Mutating a nanobody against ribosomal protein S24e

The starting design is a 116-residue nanobody that the model cannot place on its target with any confidence. That target is the 30S ribosomal protein S24e from Parvarchaeum. Every structure and effect on binding described here comes from computation, not experiment.

Target sequence: MELKIESNKNDMYFDRDIIEFRIKLESGEMAKIEDVKKALEAQGVNGTILIYTIKSLYGKNEAKGIAHLYKDEKTAMKVLPKYILKKNGIENGKEETKKQ

Starting nanobody: QVQLVESGGGLVRTGGSLRLSCAASGSLSSDLTMKWYRQAPGLQREWIATINAYGGVIYASSVEGRFTGSRENEETVYLYLNNLEPEDTAVYYCEVVDRGYRRSYWGQGTQVTVSS

Computed backbone of the complex, before any changes:
């Protein structure tokens, strides 16, 4: 896959960066979260990377998405819902207060 | 009480190179993200690179492979502009995002002009 970063915004309210990207996929290739994280890291994105959305375009061999960059997992767990954390390979939150 | 100074701009021929610098000073935390932008005449300001507090650098696809960012220290970063083209002509701005104090600051910009 070939990844292009289109924007990078700071979100000081949630202590994160928001990264918008596009990827070109080879025929039959799918945009897997782990592969996208590796591509972002290969472009120099350092820190805790969580993929917020990936939207594949069926006959286009392209996808677009949004990644968040946090200082650490603890910060991400305070902000993001469990289903986003889980799809990024982060187990149930380790926060002191359990969500009911 | 925060000052941001960009420098290193100038006139260069197509294919030339420049090094821009951005130095921040004043009441800043130790958690600084430094970002580079540019604004060509008649266009909106464009993000081109982010240098995080830990030395990682990310680039807009428009400059990937030609521009290189680096961090000298907590308050000073460079942007190396290589293989410049007339379309790179713009005022180049630095933003420091102080994540510790939750503020951001902008410099006045430095002009880069690329002649054919």
């Amino acid at each position: 896959m070939e990844l292009k970063i289109e924007s990078n915004k700071n979100d000081m309210y949630f202590d994160r960066d928001i990264i918008e990207f596009r990827i070109k996929l080879e025929s039959g290739e799918m945009a897997k979260i782990e592969d996208v994280k590796k591509a972002l890291e290969a472009q120099g994105v350092n820190g805790t990377i969580l993929i917020y959305t990936i939207k594949s375009l069926y006959g286009k061999n392209e996808a677009k998405g949004i990644a968040h960059l946090y200082k650490d997992e603890k910060t991400a767990m305070k902000v993001l819902p469990k289903y986003i954390l889980k799809k990024n390979g982060i187990e149930n939150g380790k926060e002191e207060t359990k969500k009911q | 009480q925060v000052q941001l100074v960009e420098s290193g701009g100038g006139l260069v021929r197509t294919g030339g190179s420049l090094r821009l610098s951005c130095a921040a000073s004043g009441s800043l935390s130790s958690d600084l993200t430094m970002k580079w932008y540019r604004q060509a005449p008649g266009l909106q300001r464009e993000w081109i690179a982010t240098i995080n507090a830990y030395g990682g650098v990310i680039y807009a696809s428009s400059v990937e492979g030609r521009f290189t960012g680096s961090r000298e220290n907590e308050e000073t970063v460079y942007l190396y502009l290589n293989n410049l083209e007339p379309e790179d002509t713009a005022v180049y701005y630095c933003e420091v995002v102080d994540r510790g104090y939750r503020r951001s600051y902008w410099g006045q910009g430095t002009q880069v002009t690329v002649s054919s």

Residues are numbered sequentially along each chain, not by an antibody scheme. All mutations are in the nanobody, and each mutant is built on and compared with the best design so far, called the baseline.

Val57Thr + Arg99Met is predicted to bind far better than the start, and it settles into a defined pose. In CDR2, Thr57 hydrogen bonds to the backbone of target Gly44 and pairs backbone to backbone with Asn46. In CDR3, Met99 rests against target Met12 and Asp15. A polar group beside exposed backbone and a flexible hydrophobic chain beside methionine both make chemical sense, though their contributions cannot be separated. This becomes the baseline.

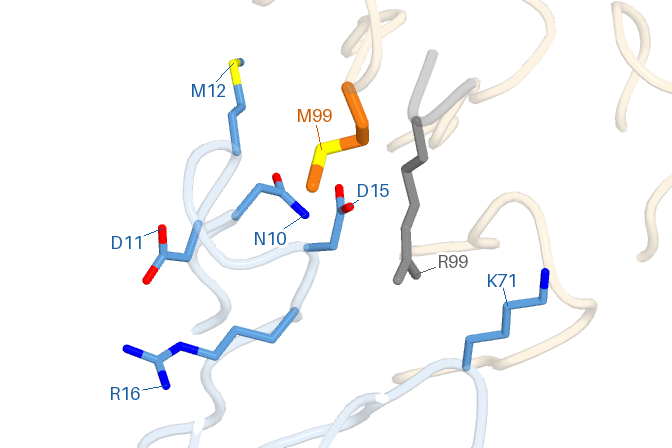
Arg99Met near target Asn10, Met12 and Asp15, with the old side chain in gray, the new one in orange and target residues in blue. Here and below, any dashes link polar atoms that lie close in one sampled model; the text goes by what most predictions agree on, which may be fewer bonds.

With Thr57Asn + Met99Gly, predicted affinity decreases. Asn57 only grazes target Gln43 and Gly44, and glycine has no side chain to lay against Met12. These losses probably outweigh new contacts elsewhere, including a salt bridge from the nanobody's Lys35 to target Asp17.

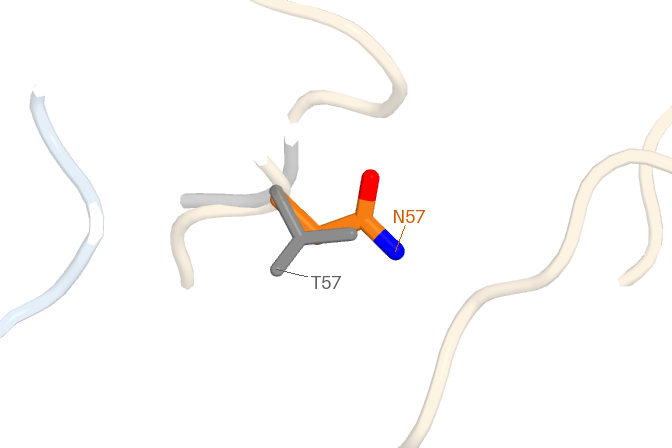
Thr57Asn, with the old binder laid onto the new pose and no target residue near enough to draw.

Asp31Ile + Asp98Trp is much less likely to bind, by the model, and no longer has a reliable pose. In the baseline, Asp31 of CDR1 sits near the like-charged target Asp15, and Asp98 of CDR3 just reaches Met12. Removing a repulsion might seem helpful, and the old contacts do not explain this result.

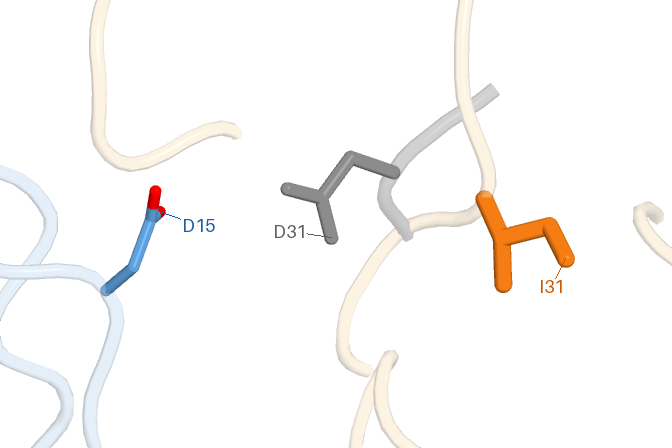
Asp31Ile beside target Asp15, with the mutant laid onto the baseline pose.

Computed binding goes down sharply for Gly56Pro + Arg103His, and the pose again becomes uncertain. Gly56 in CDR2 had only brushed target Asn46 and Leu69, and Arg103 in CDR3 had brushed Met12. Proline restricts the backbone and might distort CDR2, but either mutation could be responsible.

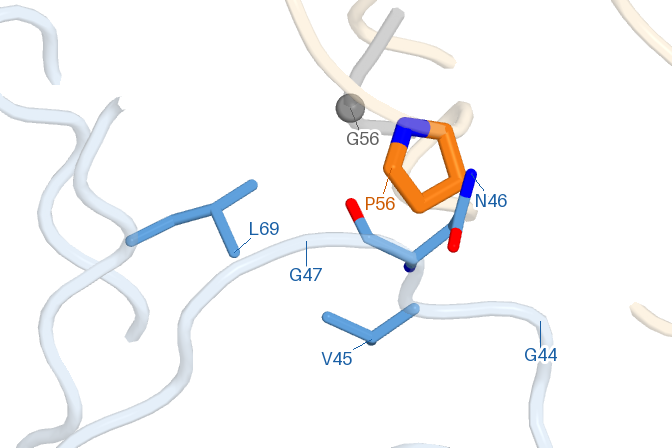
Gly56Pro near target Gly44, Asn46 and Leu69, with the mutant laid onto the baseline pose.

Thr57Leu + Asp98Ile is predicted to bind far worse, with no dependable placement. Leucine lacks the hydroxyl that threonine offers to the backbone of target Gly44. This is also another pair that makes position 98 hydrophobic, so that change is equally suspect.

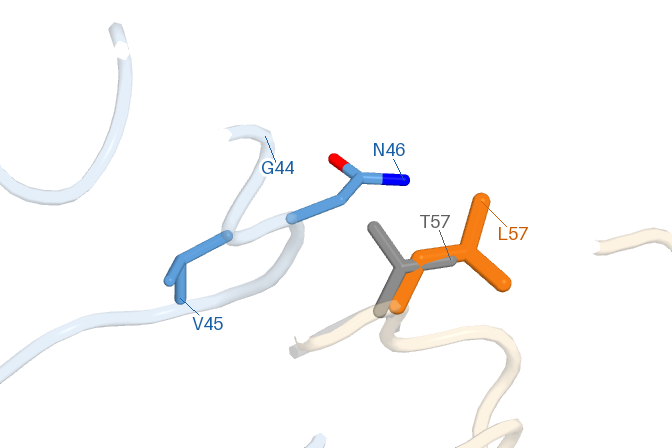
Thr57Leu next to target Gly44, Val45 and Asn46.

For Gly56Asn alone, predicted affinity decreases. Where glycine made little contact, asparagine hydrogen bonds to the backbone of target Asn46 and lies against Asn46 and Leu69. However, the neighboring Gly55 and Thr57 lose their own backbone bonds to Asn46, so in this setting the new bond seems to displace existing ones.

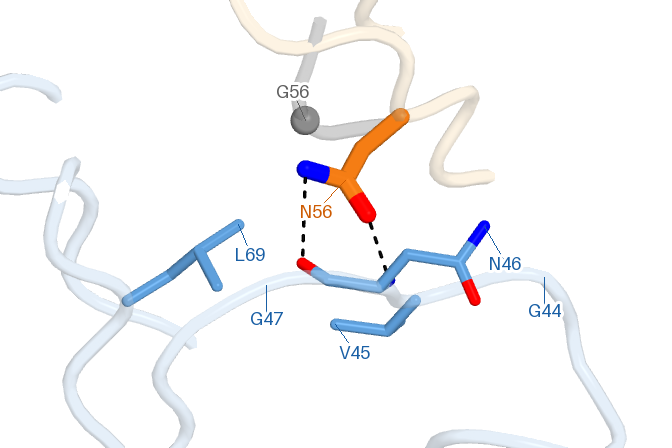
Gly56Asn among target Gly44, Val45, Asn46 and Leu69.

Thr50Asp + Ile58Val, both in CDR2, is less likely to bind, by the model. Asp50 keeps threonine's hydrogen bond to target Asn8 and adds one to Asn10, but brings a negative charge close to Asp17, which loses its bond to the nanobody's Asn52. Ile58 had covered target Ile5, Asp17, Ile19 and Leu69, while the shorter valine meets Ile5, Asn8 and Val45. Repulsion and reduced hydrophobic cover are both plausible costs.

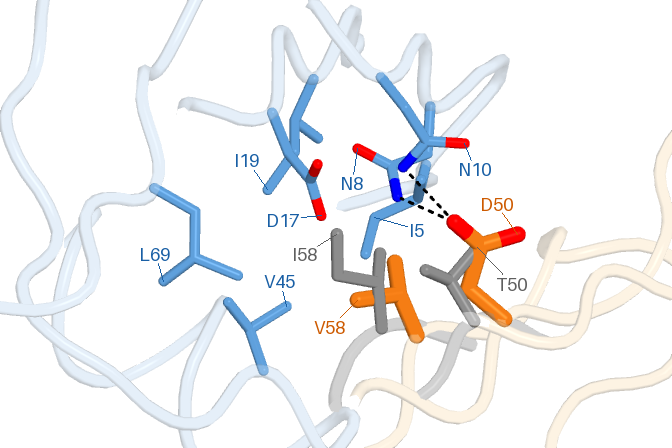
Ile58Val and Thr50Asp facing target Ile5, Asn8, Asn10, Asp17 and Ile19.

Computed binding goes up with Asn52Tyr, in CDR2. Like asparagine, tyrosine hydrogen bonds to target Asp17, but its ring also packs against Asp17 and Leu69, which likely suits a spot where polar and hydrophobic surfaces meet. The pose shifts, and Lys35 in CDR1 leaves target Asn10 for a hydrogen bond to Asn8 and a salt bridge with Asp17. Framework Trp47 gains contact with target Glu6, and Asp31 is no longer close to Asp15. Tyr52 joins Thr57 and Met99 in the new baseline.

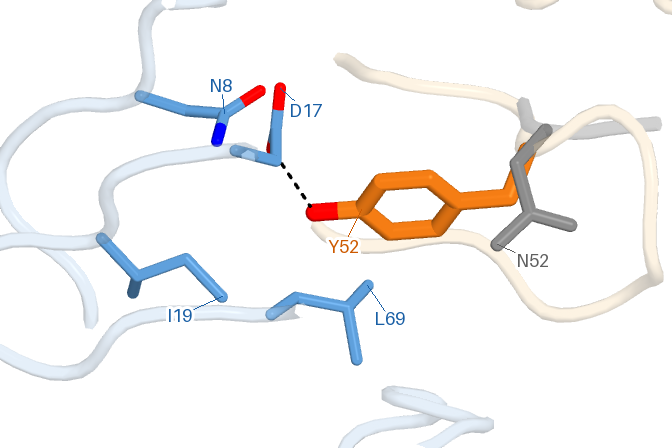
Asn52Tyr with target Asn8, Asp17, Ile19 and Leu69, the old binder laid onto the new pose.

Tyr52Trp + Thr57Phe is predicted to bind worse. Tryptophan spreads over target Asn8, Asp17, Ile19 and Leu69 but makes no hydrogen bond to Asp17, suggesting that bulk cannot replace the tyrosine hydroxyl. In the shifted pose, position 57 only skims target Gln43 and Gly44, whether it is threonine or phenylalanine.

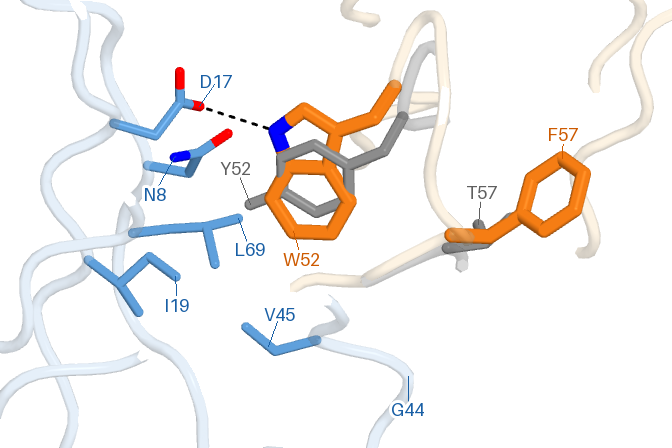
Tyr52Trp and Thr57Phe with target Asp17, Ile19, Gly44 and Leu69.

Predicted affinity decreases steeply with Lys35Gly + Val97Lys. Glycine gives up both the hydrogen bond to target Asn8 and the salt bridge with Asp17. In CDR3, Lys97 keeps valine's contact with target Asn10, bonds to its backbone and reaches Met12, but this apparently does not compensate. The nanobody's Ile58 also loses touch with target Ile19.

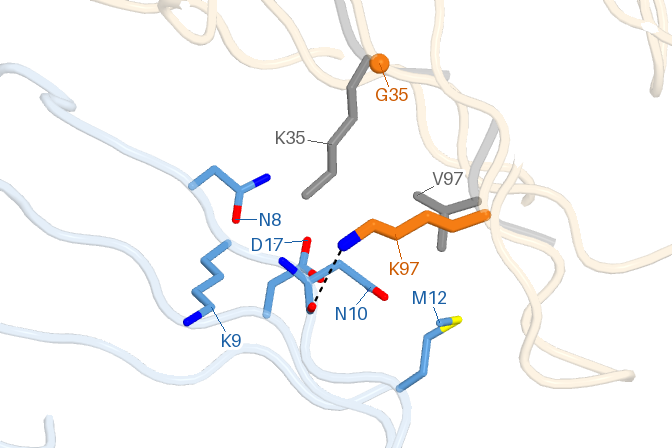
Val97Lys and Lys35Gly near target Asn8, Asn10, Met12 and Asp17.

By the model, Tyr52Ile + Gly55Asn is far less likely to bind. Isoleucine cannot hydrogen bond to target Asp17 and hardly reaches Leu69. Asn55 finds no stable partner where glycine had lightly touched target Gly44 and Asn46. Lys35 loses its salt bridge too, so Asp17 is deprived of both partners, a likely part of the drop.

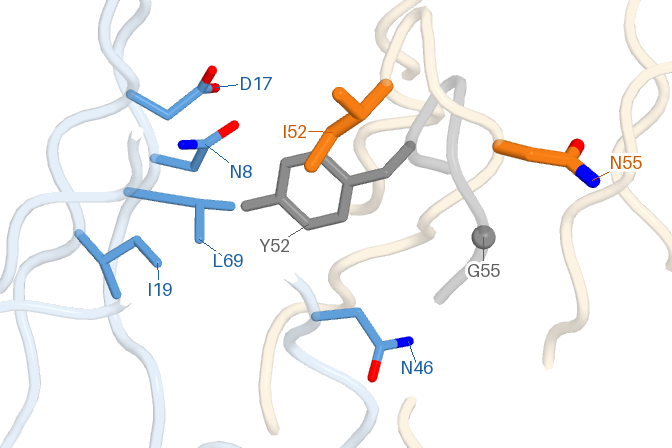
Tyr52Ile and Gly55Asn with target Asp17, Asn46 and Leu69.

Gly56Tyr + Ser104Gly sends computed binding far down. Tyr56 packs against target Asn46 and hydrogen bonds to it, while position 104 in CDR3 stays at the fringe of Met12. Lys35, however, trades its salt bridge and its bond to the Asn8 side chain for a bond to the Asn8 backbone. The large ring may unsettle the fit, though the contacts do not fully explain so large a loss.

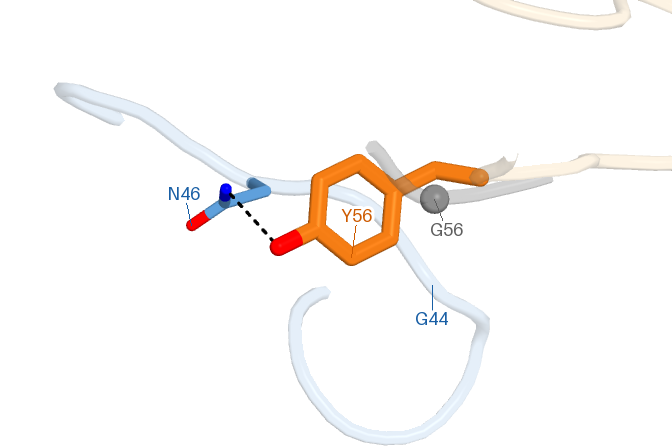
Gly56Tyr beside target Gly44 and Asn46.

Lys35Met is predicted to bind worse. Methionine is similar in length to lysine and still lies against target Asn8, but it forms neither the hydrogen bond nor the salt bridge with Asp17. Ile58 again slips off target Ile19. This single mutation suggests that the charged amine matters beyond simply filling space.

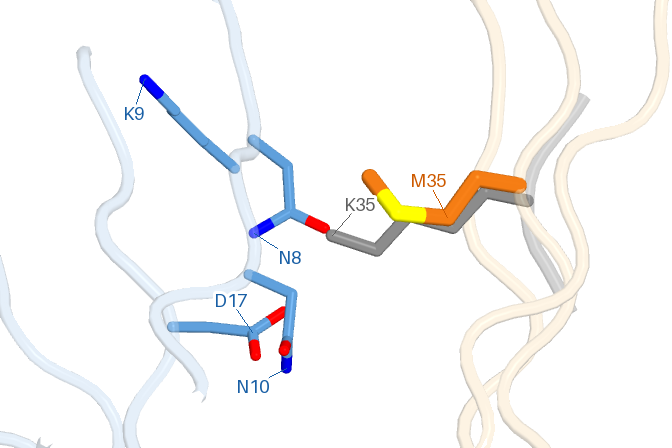
Lys35Met facing target Asn8, Asn10 and Asp17.

With Tyr52Asn + Ile58Met, computed binding goes down. Asn52 now bonds to the backbone of target Asn46, abandoning tyrosine's contacts with Asp17 and Leu69, and Lys35 loses its salt bridge. Met58 keeps isoleucine's packing with target Ile5, Asn8 and Ile19 but not Gly44. The result fits the earlier preference for tyrosine at 52, leaving methionine's own effect unclear.

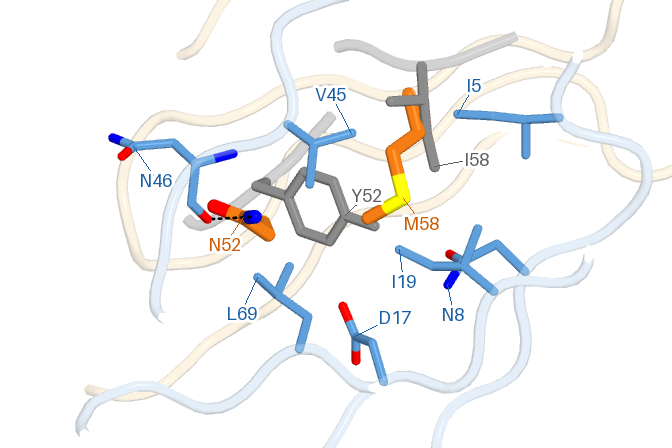
Ile58Met and Tyr52Asn with target Ile5, Asp17, Ile19, Asn46 and Leu69.

Arg102Lys leaves predicted affinity essentially unchanged. Either side chain at this CDR3 position forms a salt bridge with target Asp15, so the charge probably matters more than its shape. The baseline keeps arginine.

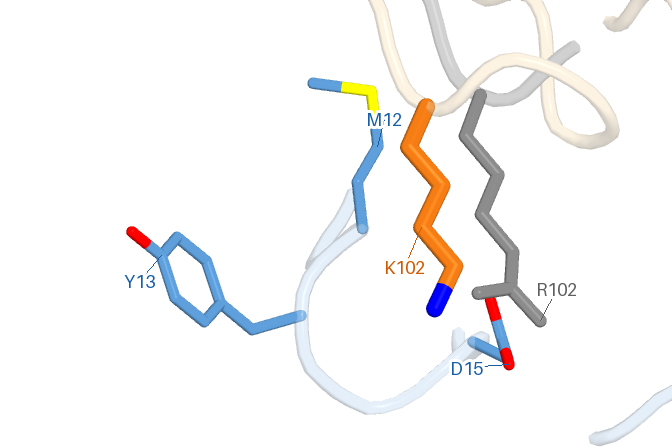
Arg102Lys near target Met12, Tyr13 and Asp15.

For Tyr54Gly + Gly56Asn, predicted affinity increases. Position 54 in CDR2 has no lasting target contact before or after. Asn56 turns glycine's glancing touch into a hydrogen bond to the backbone of target Gly44 and packing against Asn46, and Lys35 gains a bond to the backbone of target Asn8. Gly56Asn alone lowered computed binding on the earlier baseline, so context appears to matter: the shifted pose, the flexibility of Gly54 or both may let it fit. Both mutations are kept.

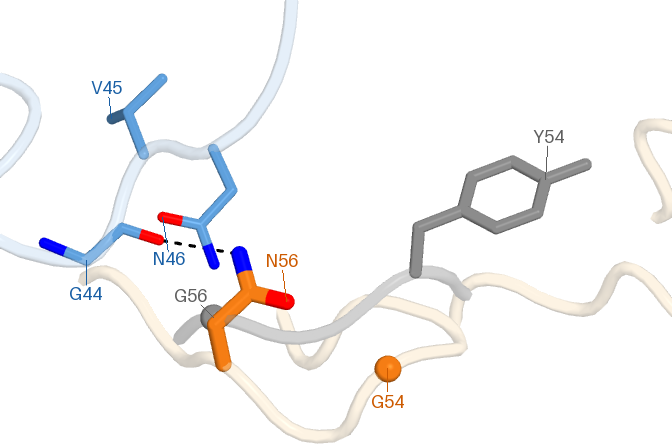
Gly56Asn and Tyr54Gly beside target Gly44, Val45 and Asn46.

That mutant is the best design overall, carrying Asn52Tyr, Tyr54Gly, Gly56Asn, Val57Thr and Arg99Met. It is predicted to bind far better than the start, with a confidently modelled interface.

Final nanobody: QVQLVESGGGLVRTGGSLRLSCAASGSLSSDLTMKWYRQAPGLQREWIATIYAGGNTIYASSVEGRFTGSRENEETVYLYLNNLEPEDTAVYYCEVVDMGYRRSYWGQGTQVTVSS

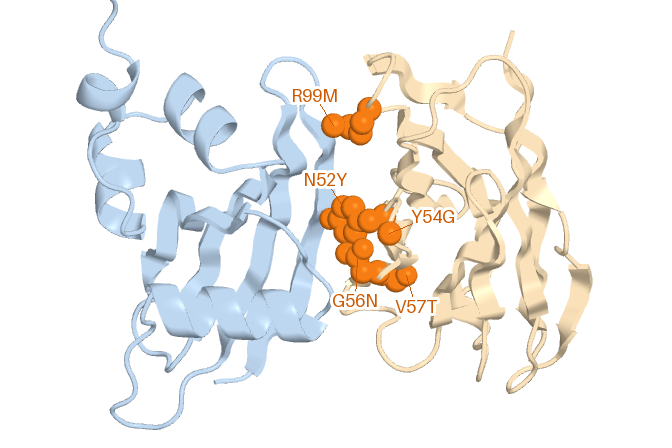
The final complex, with the target in pale blue, the nanobody in pale orange and side chains that differ from the start as orange spheres.

The predictions favor a binder that covers the target's strands with a mix of hydrophobic and hydrogen-bonding side chains. Trp47 lies along target Ile5 to Asn8, Ile58 covers Ile5, Ile19 and Val45, and framework Ser61 pairs with the backbone of Ile5. Tyrosine suits position 52, bonding to target Asp17 while resting on Leu69. Lysine at 35 and a neutral threonine at 50 supply hydrogen bonds to target Asn8.

At the edges, the model favors a modest polar side chain, Asn56, against the target's Gly44 to Asn46 loop, at least alongside Tyr52 and Gly54. Val97 packs against target Asn10 and Met12, and arginine or lysine at 102 pairs with Asp15. The predictions argue against removing the amine at 35 or the tyrosine at 52. More tentatively, because these were tried only in pairs, they disfavor an acid near target Asp17, proline or a large ring at 56, a shorter side chain at 58 and hydrophobic replacements for Asp98.